Designing a minibinder against a Streptomyces restriction endonuclease

A tryptophan stands out on one helix of the binding site, among arginines, leucines and a proline-rich loop. The site belongs to a Streptomyces restriction endonuclease, here the target of an 86-residue helical minibinder.

Target sequence: MAALTPPTSTRVEFLSLVEAVLAWEPQGPGVPDRDTVRDAVDQFTAHGRDLAAQLRALLGSCPTSSPQVACARATLREADWRLPLPPPLALPQAVLRAQNLGRLIEALHRAADLIQAEQTGATGRQAHPRACLPEDFT

Starting binder: MSEEERKEFLKLLKQFENKAREAKKLKKEIKKSGGKDEELENRLQFAIDHLEDIMLVLFSLAKQGGSEYEEYAIEIGKRYKELEKD

Every structure and binding effect described here is computed, not measured. Each mutant makes replacements in the running best binder, and they carry forward only where stated.

Binder Q15, on helix 1, rests against target W81. On helix 2, H50 hydrogen-bonds to target E78 and lies against W81 and R82, while binder I54 grazes target L85. If the binder carried Q15Y, H50L and I54M, would binding get stronger?

Prediction: No, it would weaken, and the mutant has no reliable docked position. Leucine cannot make the histidine's hydrogen bond, which may contribute, but the three effects cannot be separated.

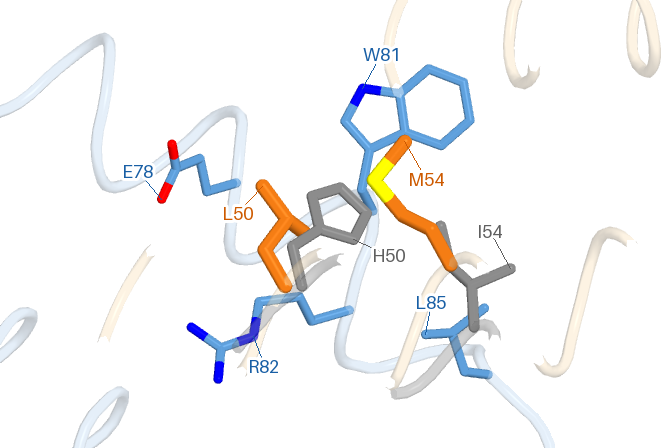
H50L and I54M near target E78, W81, R82 and L85, with old side chains gray, new ones orange and target residues blue. Dashes in these pictures mark polar contacts in a single prediction; a bond that most other predictions lack is treated as absent in the text.

Binder S60, on helix 2, only brushes L89 in the target's loop. Does S60D impair binding?

Prediction: No, it improves binding greatly, and S60D joins the running best. The aspartate nestles against target L89 and hydrogen-bonds to its backbone. A carboxylate is a good acceptor for a backbone NH, so it probably anchors the helix to the loop.

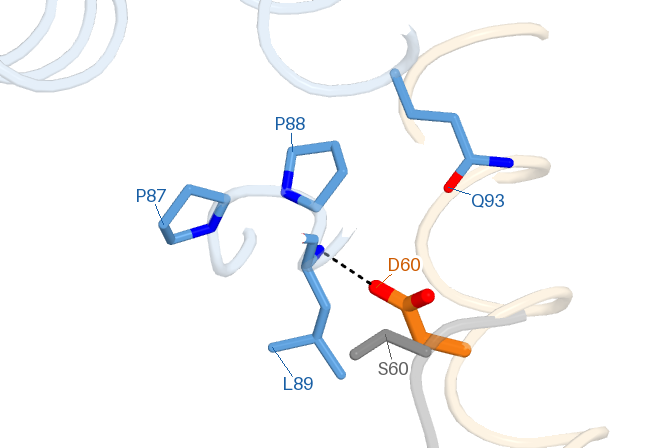
S60D beside target P87, P88, L89 and Q93.

On binder helix 2, N42 has no lasting contact, Q45 grazes target R103, and V57 sits against target L85 and P86. Do N42E, Q45W and V57M cost anything in binding?

Prediction: Yes, a great deal. E42 forms a salt bridge with target R110, but W45 finds no steady partner and M57 retains only target P86. Poorer packing may outweigh the new charge pair, though no single replacement can be blamed.

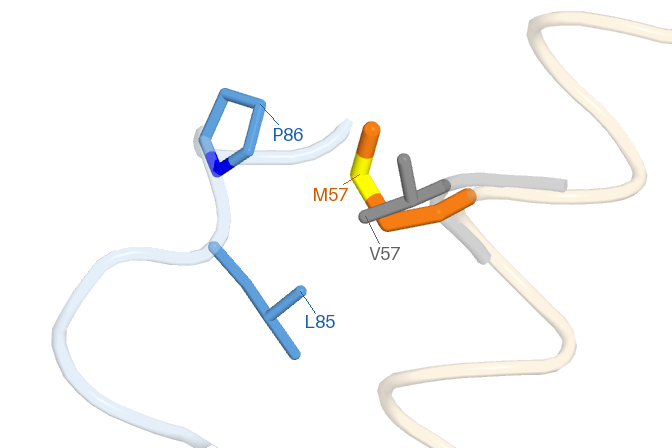
V57M beside target L85 and P86.

Binder D60 holds the backbone of target L89. Does D60E raise, lower or preserve binding?

Prediction: It lowers binding sharply. The glutamate loses the hydrogen bond and merely skims target L89, A90 and Q93, while binder L56 comes away from target P88. With the charge unchanged, the extra length is the likely problem.

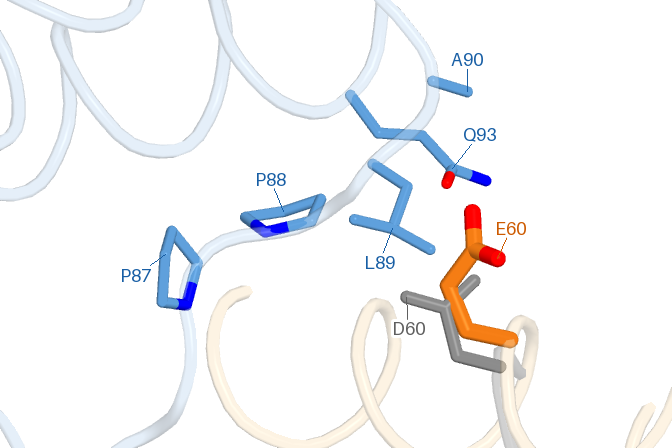
D60E with target P87, P88, L89, A90 and Q93.

Binder R43, on helix 2, makes no persistent contact with the target. How does the R43L mutant stack up against the running best?

Prediction: Roughly level, and it is not kept. The leucine reaches target C132, but this contact seems to add little.

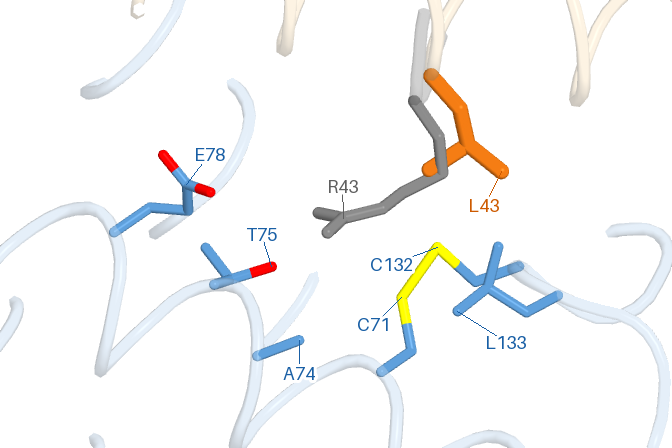
R43L near target C71, T75, C132 and L133.

Binder D53, on helix 2, forms salt bridges with target R82 and R97, lies against R97 and N100, and hydrogen-bonds to N100. Would binding get stronger with D53K?

Prediction: No, it would weaken severely, leaving no dependable model of the complex. Lysine puts a positive charge between the arginines, probably turning attraction into repulsion.

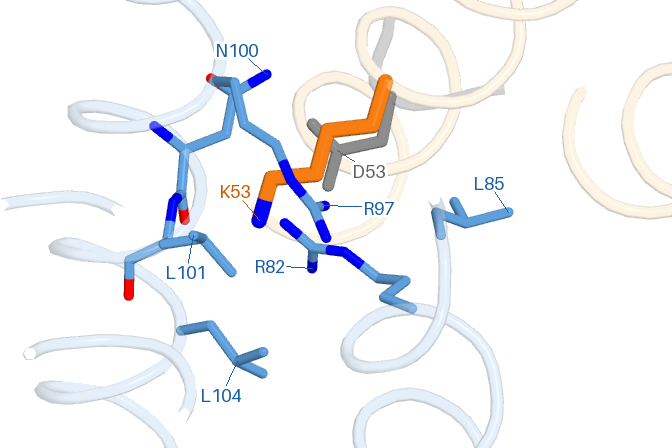
D53K laid onto the earlier design's pose, among target R82, R97 and N100.

In the running best, binder Q15 and N42 have no steady partners, while D53 pairs with target R82 and R97. Do Q15Y, N42W and D53E impair binding?

Prediction: Yes, badly, and the binder cannot be placed with confidence. Glutamate keeps the charge but may be too long to fit between the arginines. The new aromatic residues could also be responsible.

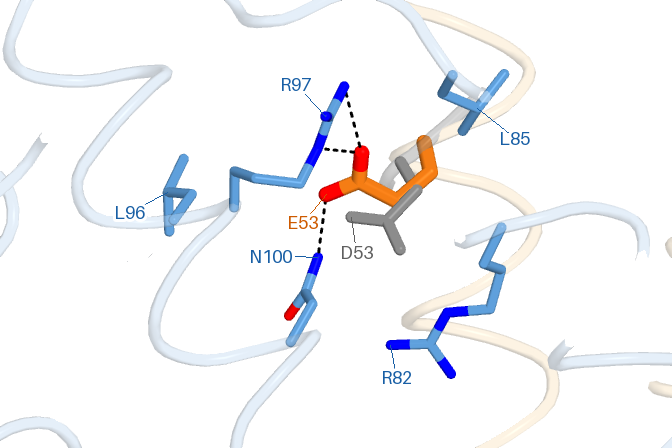
D53E with target R82, L85, L96, R97 and N100.

On binder helix 2, E39 grazes target C71, D49 lies against target N100 and R103 with a salt bridge to the latter, and H50 contacts target E78, W81 and R82. Is there a binding cost to E39V, D49W and H50Y?

Prediction: Yes, a large one. V39 has no steady contact, W49 leans on target R103 without a salt bridge, and Y50 keeps target W81 and R82 but loses E78. Binder F46 also leaves target L104, although binder L56 and D60 gain packing on target L96 and P88, respectively. The lost charge pair and added bulk are plausible causes.

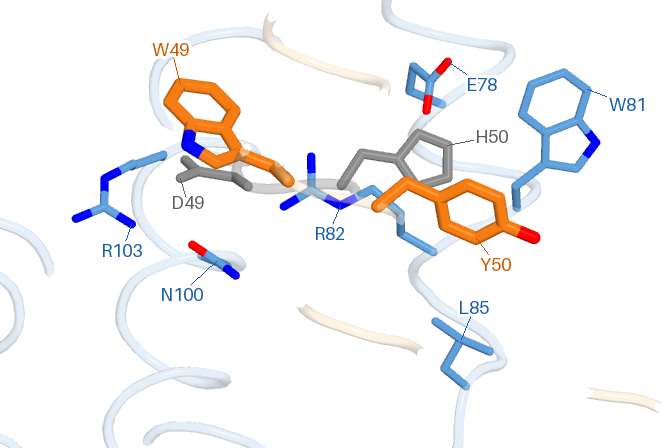
H50Y and D49W with target E78, W81, R82, N100 and R103.

Binder L12, on helix 1, just reaches target L85. Is binding raised, lowered or preserved by L12W?

Prediction: It is lowered greatly. The tryptophan presses on target L85, but binder F46 loses its packing with target L104, as does binder H50 with target E78. The large ring may nudge helix 2 out of place.

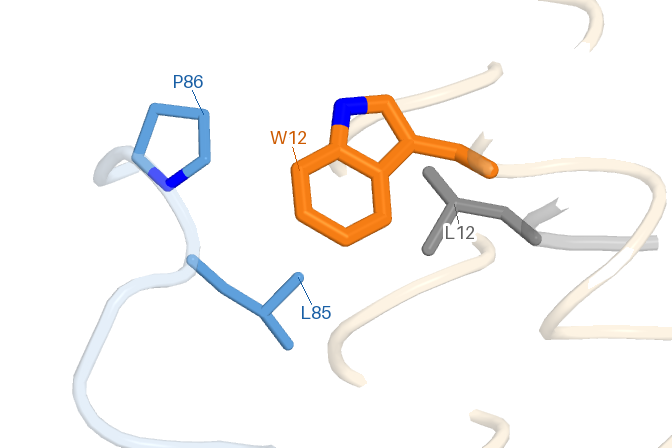
L12W beside target L85 and P86.

Binder E39 has only a glancing contact with target C71. How does E39V alone compare with the running best?

Prediction: About level, and it is not carried forward. The valine makes no lasting contact. This suggests that the earlier triple mutant suffers from D49W, H50Y or both.

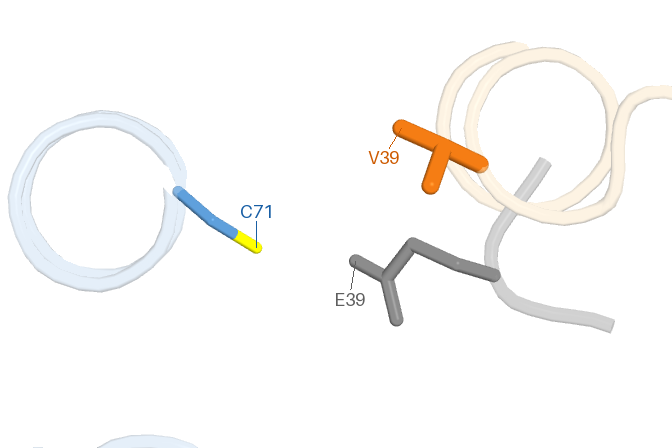
E39V beside target C71.

Binder D53 links target R82, R97 and N100. If the binder carried D53R, would it bind more strongly?

Prediction: No, it would bind far more weakly, with no trustworthy bound arrangement. As with lysine, a positive side chain is probably repelled by the target's arginines.

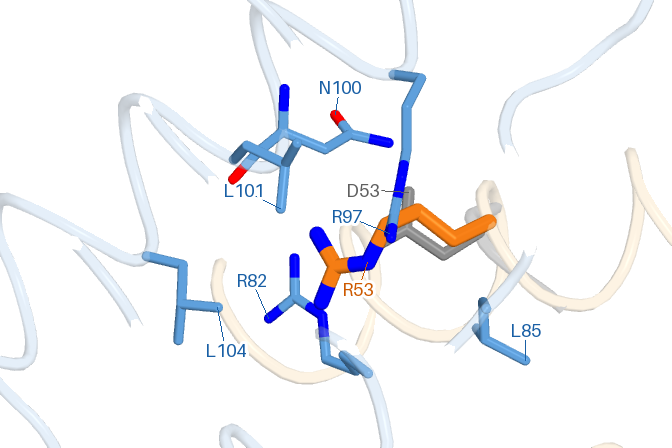
D53R laid onto the earlier design's pose, among target R82, R97 and N100.

Binder Q15 lacks a steady contact, I54 brushes target L85, and binder D60 hydrogen-bonds to target L89. Do Q15F, I54M and D60N harm binding?

Prediction: Yes, severely, and where the binder sits becomes uncertain. Neutral asparagine may hold the loop less well than aspartate, but the other replacements could matter too.

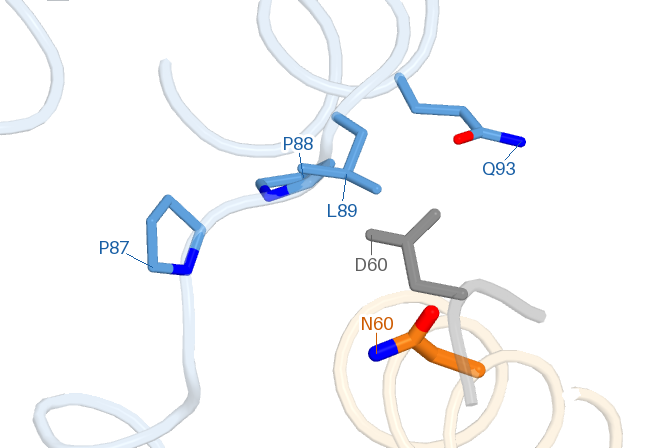
D60N beside target P87, P88, L89 and Q93.

Binder L56, on helix 2, rests on target P88 and Q93. Does L56F cost any binding?

Prediction: No, it gains binding, and L56F joins S60D in the running best. The phenylalanine keeps those contacts and adds target L96. Its broad ring likely covers more of the nonpolar surface between the target's loop and helix.

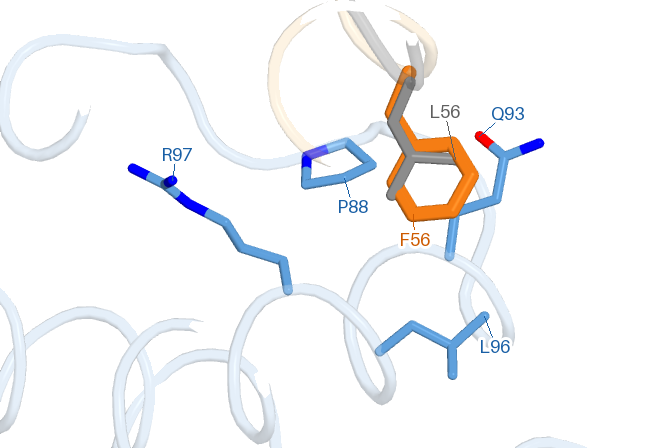
L56F with target P88, Q93, L96 and R97.

On binder helix 1, K19 forms a salt bridge with target E78. On helix 2, E38 has no steady partner and F46 lies against target T75, E78, L104 and A107. Do K19E, E38Q and F46W raise, lower or preserve binding?

Prediction: They lower it. E19 faces target E78 with a like charge, Q38 stays unengaged, and W46 keeps only target E78 and A107. Binder H50 stops packing against target E78, and binder E22 is no longer near that like charge. Repulsion and a poorer ring fit may both contribute.

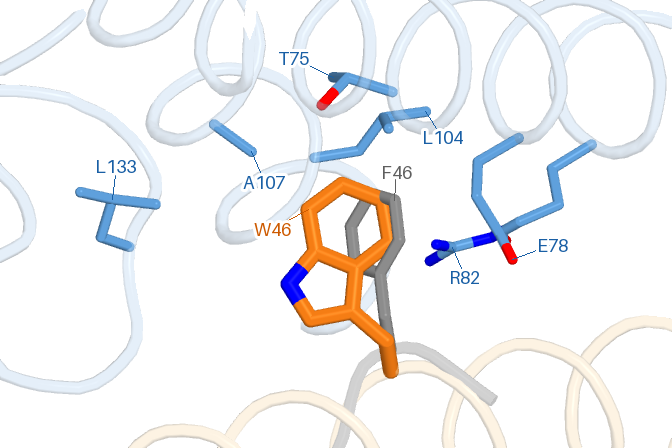
F46W with target T75, E78, R82, L104 and A107.

Binder H50 hydrogen-bonds to target E78 and fits against E78, W81 and R82. Where does the H50Q mutant stand against the running best?

Prediction: Far behind it. Glutamine retains only the packing on target R82. Polarity alone seems insufficient here, where histidine offers both a compact flat ring and a well-placed hydrogen bond.

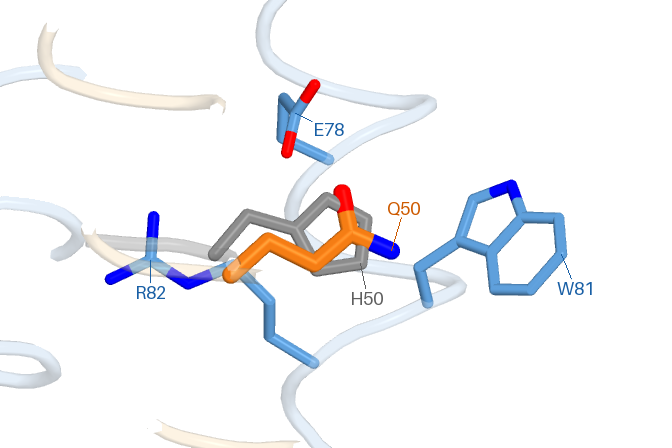
H50Q with target E78, W81 and R82.

Binder F46 contacts target T75, E78, L104 and A107, binder I54 skims target L85, and Y72, on binder helix 3, has no lasting contact. Would F46Q, I54V and Y72K make binding stronger?

Prediction: Yes, and all three enter the running best. Q46 hydrogen-bonds to target R82 and the backbone of R103 while still touching L104, and binder Q45 now rests on target R103. V54 still only skims target L85, and binder K72 stays unengaged. Glutamine's ability to donate and accept hydrogen bonds is a plausible reason, but no mutant isolates it.

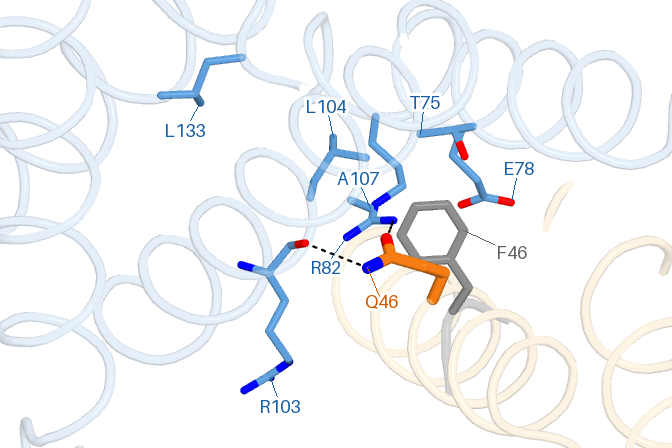
F46Q with target E78, R82, R103, L104 and A107.

The best design overall carries F46Q, I54V, L56F, S60D and Y72K. It is predicted to bind far better than the start, with a confidently modelled interface.

Final binder: MSEEERKEFLKLLKQFENKAREAKKLKKEIKKSGGKDEELENRLQQAIDHLEDVMFVLFDLAKQGGSEYEEKAIEIGKRYKELEKD

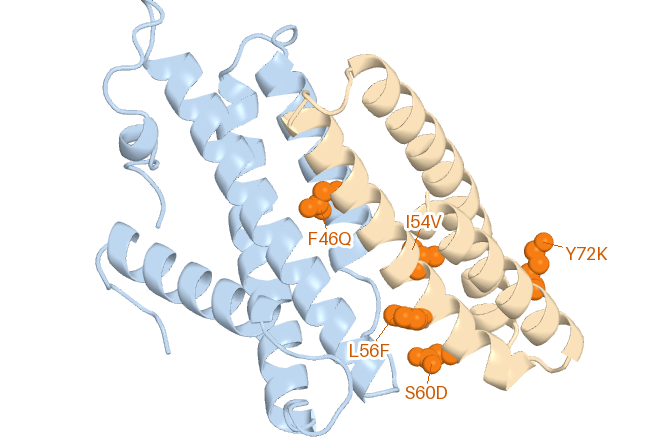
The final complex, with the target pale blue, the binder pale orange and side chains that differ from the start as orange spheres.

The predictions favor an interface carried by binder helix 2. At its center, they favor aspartate at 53 between target R82 and R97, and histidine at 50 against target E78 and W81. Toward the loop, they favor phenylalanine at 56 over target P88 and L96, and a short aspartate at 60 for the backbone of target L89. Glutamine at 46, aspartate at 49 facing target R103, valine at 57 and lysine at 19 facing target E78 also look suitable, on the weaker evidence of combined replacements.

The predictions argue against a positive charge at binder position 53, a longer acid at 60, glutamine at 50 and tryptophan at 12. An added contact at the rim is expected to offer little, especially if it disturbs the center.